The target is von Willebrand factor A domain-containing protein 5A from Schistocephalus solidus.

Target sequence: MDVAGNEETPKDILVSVAELQNLKGFWKLEAKLAALLDCQLDKLISSKPKKPTELEDAVWATALVVAFLKTKFADRRLEWQLMAKKAQAWLAGRLTAESSVDEVINEAAAVLVATSGPMKQKK

Starting nanobody, numbered sequentially along the chain: EVQLVESGGGVVQPGGSLRLSCAASGSILSGAVYAWYRQAPGKQRELVALITSLGRTFSADSVKGRFTISRVNAKDTVYLQMNSLRPEDTALYYCYMFQLLLLVLEQYWGQGTLVTVSS

Modelled complex:
């Protein structure tokens, strides 16, 4: 039996997501991220909003991660809230209005709900 | 707080049409996302169609070309137009909504409206 957890024990998904976060607070839209989100990369790329203006890939990836945390890991919010705060601050710097950040996160959540089902919990 | 009330269910023959409505009331945000789910007896609840605040739609493969989701934001109402109905569309249809409020993503379910397709 290998003990090191690094090879045989799957990493905690929240740890893996945190490891991919850029120091500025964003994620890249790439295969590693898609695998963590349990989605196909081509579907995440094609799901990116193109109107009114096509979003940057990093903006979309970052919105997808924040939506993923809020929809799949609401019961573990204390573990990811600083990661999400940093991500939302980065998004705010790329988007000029708070409602734009919320809109992009809601669009990303819609994609996740459409592919994975409704959120597992509430409150 | 948001409440969702579905209507429009009923009994219809195969090939027929129905239009479901979901009236939302309460503190509804402009970013609200709506969906219709359905659950047949003994089956898991499944997504039928979803519509975002930007008007983008997603539909299950089993209903593409037959069902259309739409929304009228001024009325806080979402619709499901169901055409070319089949016996396998028989299910309890639920309205679902979620919206982002600061750090919290709120979600709500309606009580369901029954659609029966029988020959």
């Amino acid at each position: 039996m290998d003990v090191a957890g690094n090879e045989e024990t799957p990493k905690d998904i929240l740890v893996s997501v945190a490891e991919l976060q850029n120091l500025k607070g964003f994620w890249k839209l790439e295969a590693k991220l898609a695998a963590l989100l349990d989605c196909q990369l081509d579907k995440l790329i094609s799901s990116k909003p193109k109107k009114p203006t096509e979003l940057e890939d990093a903006v979309w990836a970052t919105a997808l991660v924040v939506a993923f945390l809020k929809t799949k890991f609401a019961d573990r919010r204390l573990e990811w809230q600083l990661m999400a705060k940093k991500a939302q601050a980065w998004l705010a710097g790329r988007l000029t209005a708070e409602s734009s950040v919320d809109e992009v996160i809601n669009e990303a959540a819609a994609v996740l709900v459409a592919t994975s089902g409704p959120m597992k919990q509430k409150k | 707080e948001v409440q969702l009330v579905e209507s429009g269910g009923g009994v219809v023959q195969p090939g027929g049409s129905l239009r479901l409505s979901c009236a939302a009331s309460g503190s509804i945000l402009s970013g609200a996302v709506y969906a219709w789910y359905r659950q047949a007896p003994g089956k898991q609840r499944e997504l039928v169609a979803l519509i975002t605040s930007l008007g983008r739609t997603f539909s299950a493969d089993s209903v593409k070309g037959r069902f259309t989701i739409s929304r009228v934001n001024a009325k806080d109402t979402v619709y499901l137009q169901m055409n070319s109905l089949r016996p396998e569309d028989t299910a309890l249809y639920y309205c679902y909504m979620f919206q982002l409020l600061l750090l919290v993503l709120e979600q709500y379910w309606g009580q369901g409206t029954l659609v029966t397709v029988s020959s």

Every structure and outcome here is computed, not measured in an experiment.

Does putting isoleucine in place of the binder's Gly31 and aspartate in place of Leu100 compromise recognition of the target?

Result: No, predicted recognition improves, making this the incumbent, the design later steps build on. In CDR1, Gly31 only grazes target Asn106, whereas isoleucine rests against it, Asp102 and Glu103. In CDR3, aspartate turns packing against target Lys70 into a salt bridge, despite the like charge of Asp102 nearby. Either mutation could explain the gain.

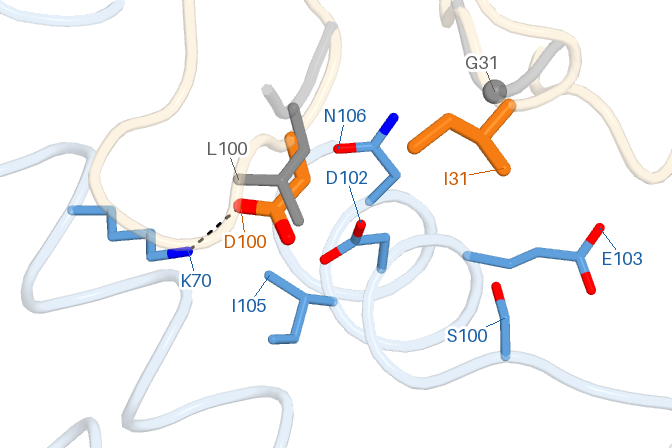
Isoleucine in place of Gly31 and aspartate in place of Leu100, with old side chains gray, new ones orange, and target residues including Lys70 and Asn106 blue. Throughout, dashed lines are the polar contacts of just the one model drawn; the description keeps to bonds found in a majority of the models.

How does isoleucine in place of Phe98 stack up against the incumbent?

Result: Far behind on predicted binding. This CDR3 ring spans target Asn106, Ala109, Ala110, Val113 and Met119, while isoleucine reaches only Ala109. Being hydrophobic is apparently not enough without the ring's breadth.

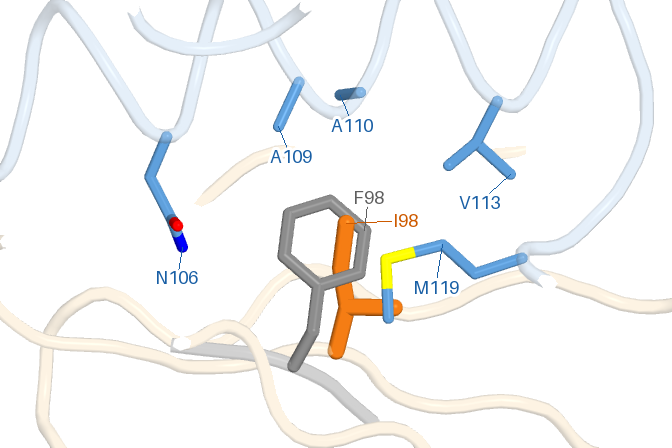
Isoleucine in place of Phe98, beside target Ala109, Ala110 and Val113.

In short, what should glycine in place of Leu54 and alanine in place of Arg56 do to binding?

Result: They are expected to diminish it greatly. In CDR2, glycine keeps a backbone hydrogen bond to target Glu107 but loses leucine's packing. Alanine gives up arginine's salt bridge to that glutamate and its contacts with target Ser47 and Pro49.

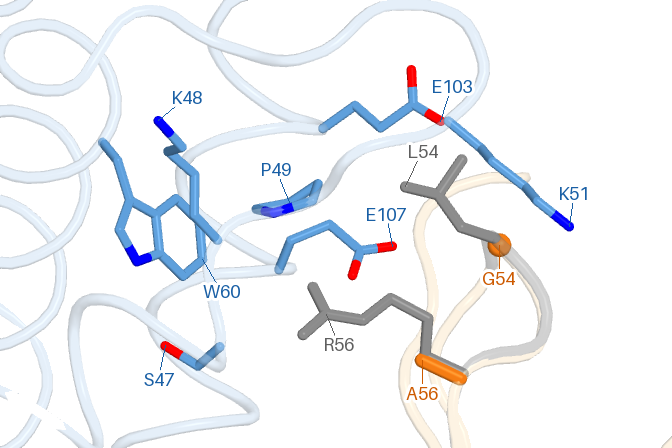
Glycine in place of Leu54 and alanine in place of Arg56, near target Pro49 and Glu107.

Does recognition suffer with asparagine in place of Leu54 and tyrosine in place of Leu105?

Result: Yes, predicted recognition weakens. Asparagine hydrogen-bonds to target Glu107 without leucine's packing. Tyrosine, in CDR3, adds target Thr71 and Ala109, but the binder's Ile31 and Val33 lose contacts, which may outweigh that gain.

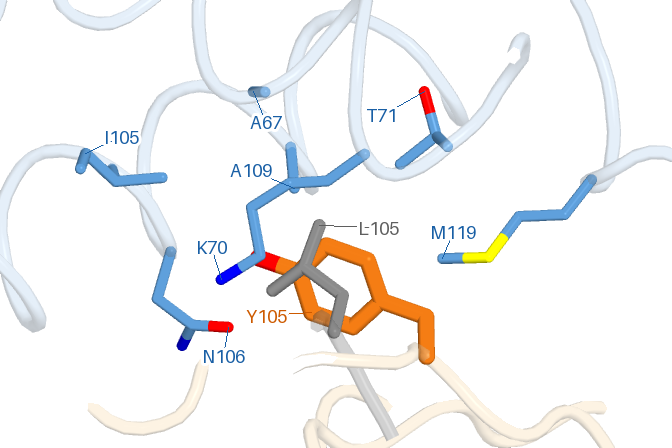
Tyrosine in place of Leu105, beside target Lys70, Thr71 and Met119.

How does the incumbent compare with a variant carrying serine in place of Leu50, isoleucine in place of Thr52, serine in place of Phe58 and lysine in place of Phe98?

Result: The variant falls far behind on predicted binding. It has no reliable pose, so its contacts cannot be read. Plausibly, three polar replacements suit the target's hydrophobic stretch from Ala109 to Ala114 poorly.

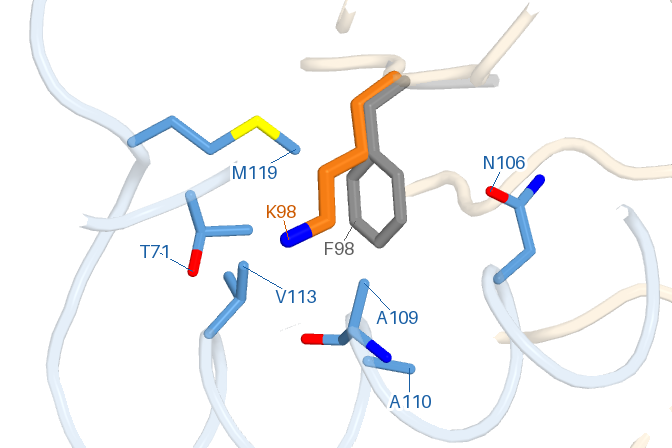
Lysine in place of Phe98, overlaid on the earlier pose near target Ala109 and Val113.

What is the expected effect of glutamate in place of Arg56?

Result: Binding is expected to drop sharply. Glutamate still touches target Pro49 and bonds to the backbone of Lys50 instead of Ser47, but the salt bridge with target Glu107 disappears. This lone mutation suggests that positive charge matters here.

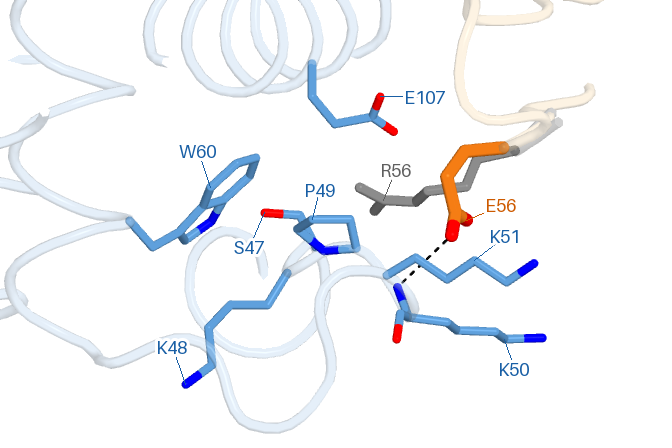
Glutamate in place of Arg56, near target Pro49, Lys50 and Glu107.

Is recognition compromised by histidine in place of Ile31, tyrosine in place of both Val33 and Leu105, and glutamine in place of Glu106?

Result: Yes, modelled recognition declines. Histidine preserves isoleucine's contacts, and binder position 106 has no steady partner either way. Tyr33 trades target Asn106 for Ala109 and Ala110, while Tyr105 trades Met119 for Thr71. The binder's Phe98 loses target Ala110, perhaps crowded by the new rings.

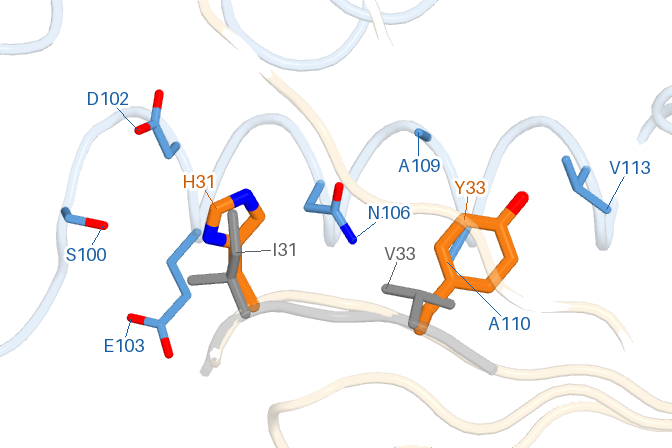
Histidine in place of Ile31 and tyrosine in place of Val33, near target Glu103, Asn106 and Ala110.

Where does a variant with arginine in place of Leu50 and histidine in place of Tyr96 stand against the incumbent?

Result: Far behind on computed binding. Leu50 in CDR2 ordinarily covers target Ala110 and Val113, and Tyr96 in CDR3 meets target Pro118. A charge may be unwelcome on that nonpolar surface, but the variant's placement is too uncertain to tell.

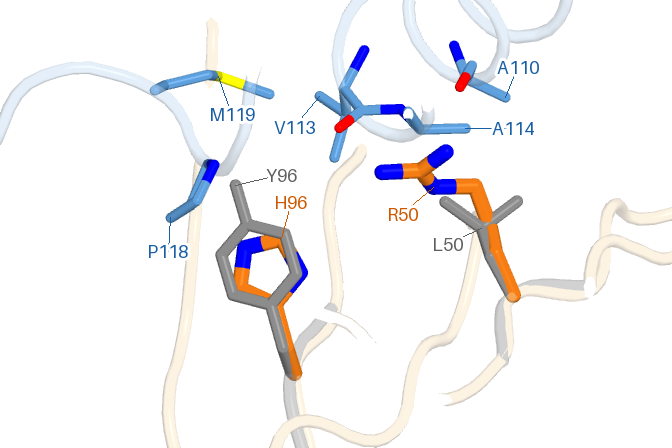
Arginine in place of Leu50 and histidine in place of Tyr96, overlaid on the earlier pose near target Val113 and Pro118.

What should we expect from valine in place of Tyr96 and glutamate in place of Asp100?

Result: Much weaker predicted binding. Valine loses target Pro118. Glutamate keeps the salt bridge to target Lys70 but drops the packing against Asp102 and Ile105 and the backbone bond to Asn106. Even at the same charge, extra length may unsettle the loop.

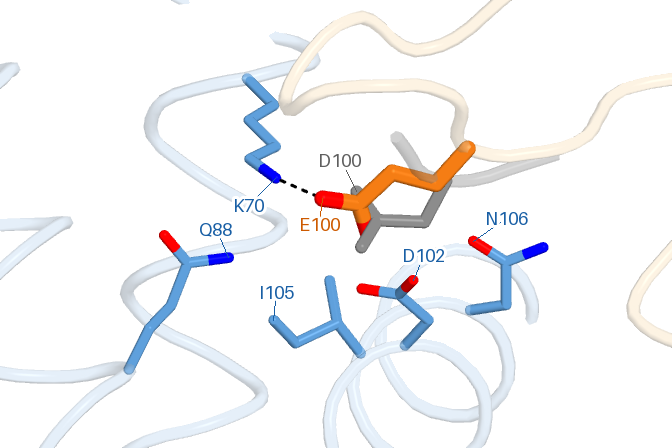
Glutamate in place of Asp100, near target Lys70, Asp102 and Asn106.

Do leucine in place of Phe58 and histidine in place of Leu105 compromise recognition?

Result: Yes, predicted recognition is poorer. In CDR2, Phe58 lies against target Val111 and Ala114, whereas leucine only brushes Ala114. Histidine exchanges target Met119 for Thr71, and the binder's Asp100 loses its salt bridge.

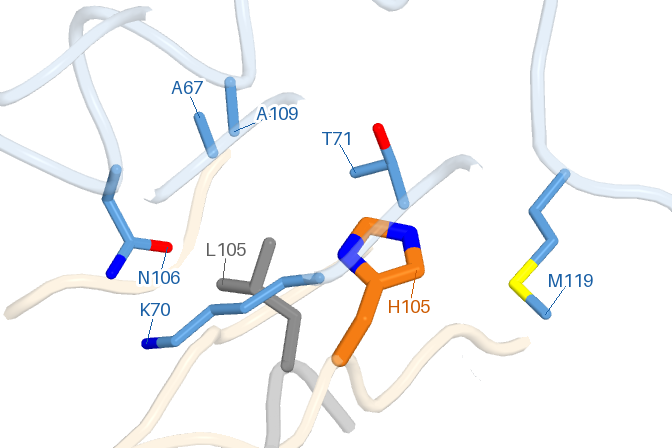
Histidine in place of Leu105, beside target Lys70, Thr71 and Met119.

How does arginine in place of Leu54 measure up to the incumbent?

Result: Ahead on predicted binding, so it takes over. Arginine keeps the backbone bond to target Glu107 and adds salt bridges to both Glu103 and Glu107. It also meets target Pro49 and hydrogen-bonds to Ser99 and the Lys51 backbone. A long, positive side chain seems well matched to this acidic patch.

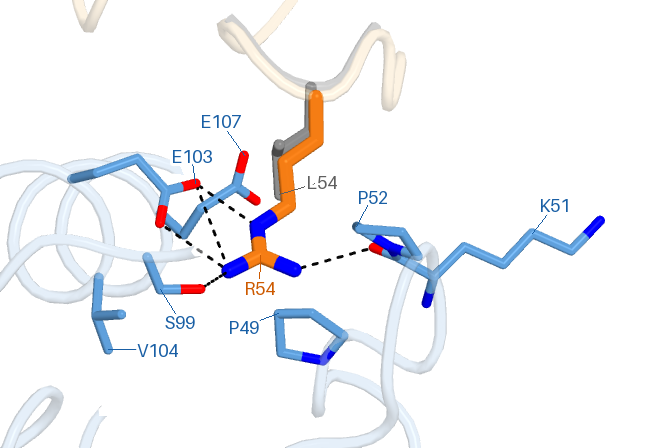
Arginine in place of Leu54, among target Ser99, Glu103 and Glu107.

Briefly, how should tryptophan in place of Leu50 and asparagine in place of Phe98 affect binding?

Result: They are expected to diminish it severely. The pose shifts, with tryptophan meeting target Pro49 and Glu107 rather than Ala110 and Val113. Of phenylalanine's target partners, asparagine retains only Asn106. Both positions leave the hydrophobic patch, a likely cause.

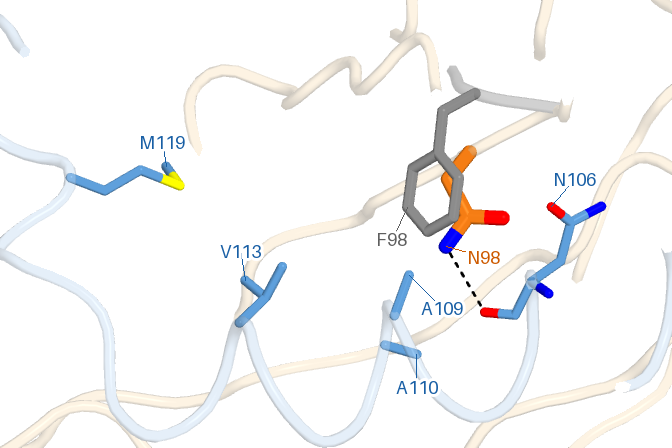
Asparagine in place of Phe98, near target Asn106, Ala109 and Val113.

Does recognition suffer with serine in place of Ala32, asparagine in place of Thr52, leucine in place of Phe58 and tryptophan in place of Tyr96?

Result: Yes, predicted recognition suffers badly. The nanobody docks differently: position 58 moves from target Ala114 to Pro49, and position 96 from Pro118 to Ala110 and Val113. Asn52 still bonds to target Glu107, while Ser32 has no lasting contact. No single mutation can be blamed.

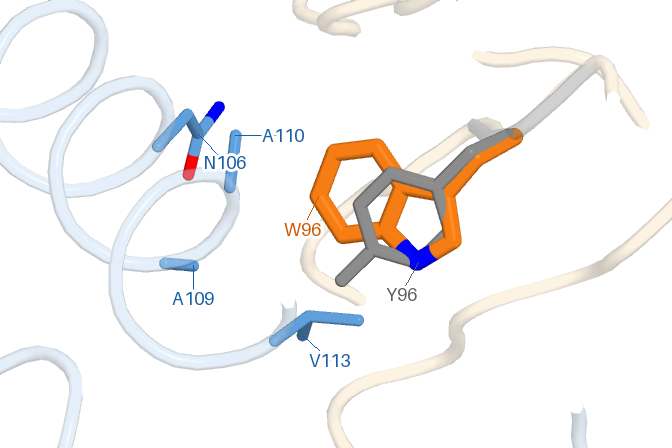
Tryptophan in place of Tyr96 near target Ala110 and Val113, with the old binder overlaid on the new pose.

How does valine in place of Leu103 stack up against the incumbent?

Result: Roughly level on predicted binding, so the incumbent stays. Both side chains merely skim target Lys70 and Arg77, so this CDR3 position probably has little to lose.

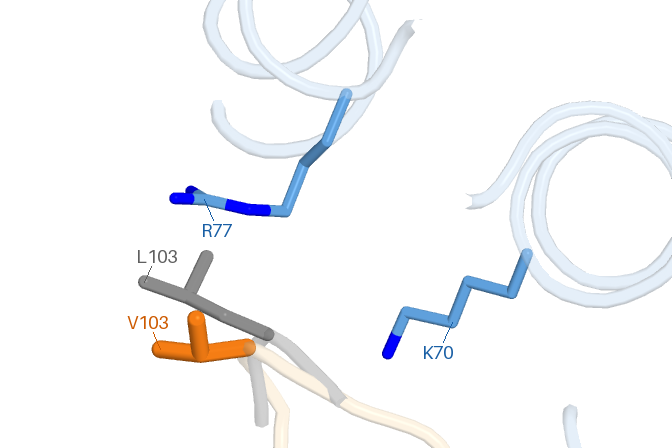
Valine in place of Leu103, near target Lys70 and Arg77.

What is the expected effect of serine in place of Leu50 and tryptophan in place of Leu105?

Result: Binding is expected to fall steeply. Tryptophan adds contacts, including target Ala67, Thr71 and Ala109, but serine lets go of target Ala110 and Val113. The binder's Phe98 and Asp100 also lose some packing. A wider footprint at one position need not improve the whole.

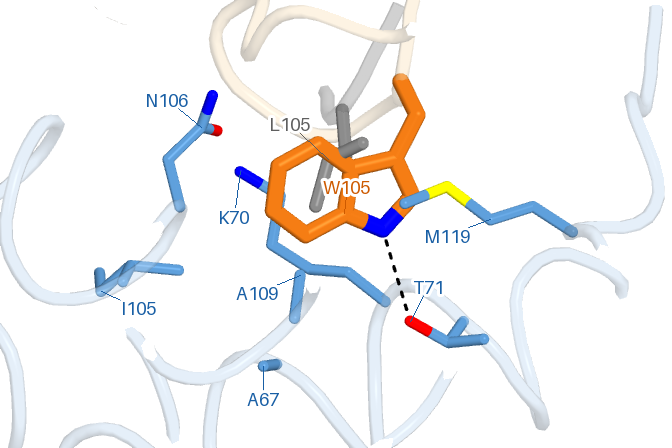
Tryptophan in place of Leu105, among target Ala67, Lys70 and Thr71.

Is recognition compromised by threonine in place of Gln99, glutamate in place of both Leu101 and Gln107, and glycine in place of Leu102?

Result: No, predicted recognition improves, and all four CDR3 mutations are kept. Threonine hydrogen-bonds to target Asn106, which glutamine only grazes. Glycine retains a backbone bond to target Lys70 and adds one to Gln88, perhaps through greater flexibility. Position 101 stays peripheral, and the binder's Glu107 keeps target Met119 but loses a bond to the Lys120 backbone. The credit cannot be divided.

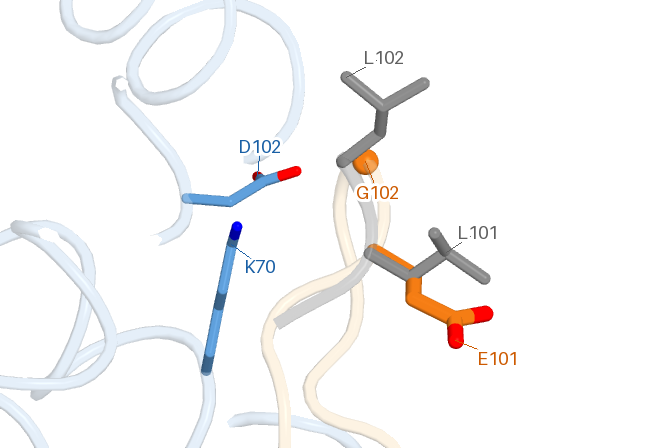
Glycine in place of Leu102 and glutamate in place of Leu101, near target Lys70 and Asp102.

That variant is the overall best, with a confidently modelled interface and far better predicted binding than the start. It carries Ile31, Arg54, Thr99, Asp100, Glu101, Gly102 and Glu107.

Final sequence: EVQLVESGGGVVQPGGSLRLSCAASGSILSIAVYAWYRQAPGKQRELVALITSRGRTFSADSVKGRFTISRVNAKDTVYLQMNSLRPEDTALYYCYMFTDEGLVLEEYWGQGTLVTVSS

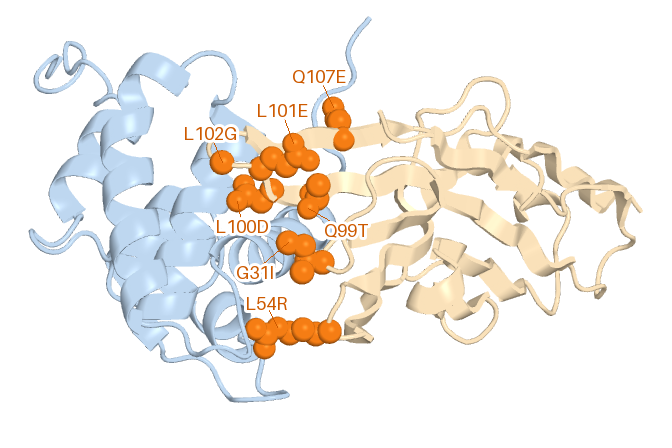
The final complex, with the target pale blue, the binder pale orange and the mutated side chains as orange spheres.

So what does this target want? The predictions favor positive charge facing its Glu103 and Glu107, supplied by the binder's Arg54 and Arg56, with Thr52 hydrogen-bonding alongside. Over the target's Ala109 to Ala114, they favor hydrophobic cover from the binder's Phe98, Leu50 and Phe58. Single mutations support the two arginines and Phe98, while the rest is inferred from combinations.

Around target Lys70 and Asn106, the favored binder combines Ile31 for packing, a short acid at 100, and hydrogen bonds from Thr99 and the Gly102 backbone. The predictions argue against reversing the charge at binder position 56 or losing the ring at 98. They also counsel caution over polar or bulky replacements for Leu50, rings in place of Leu105 and changes to Tyr96, although those appear only alongside other mutations.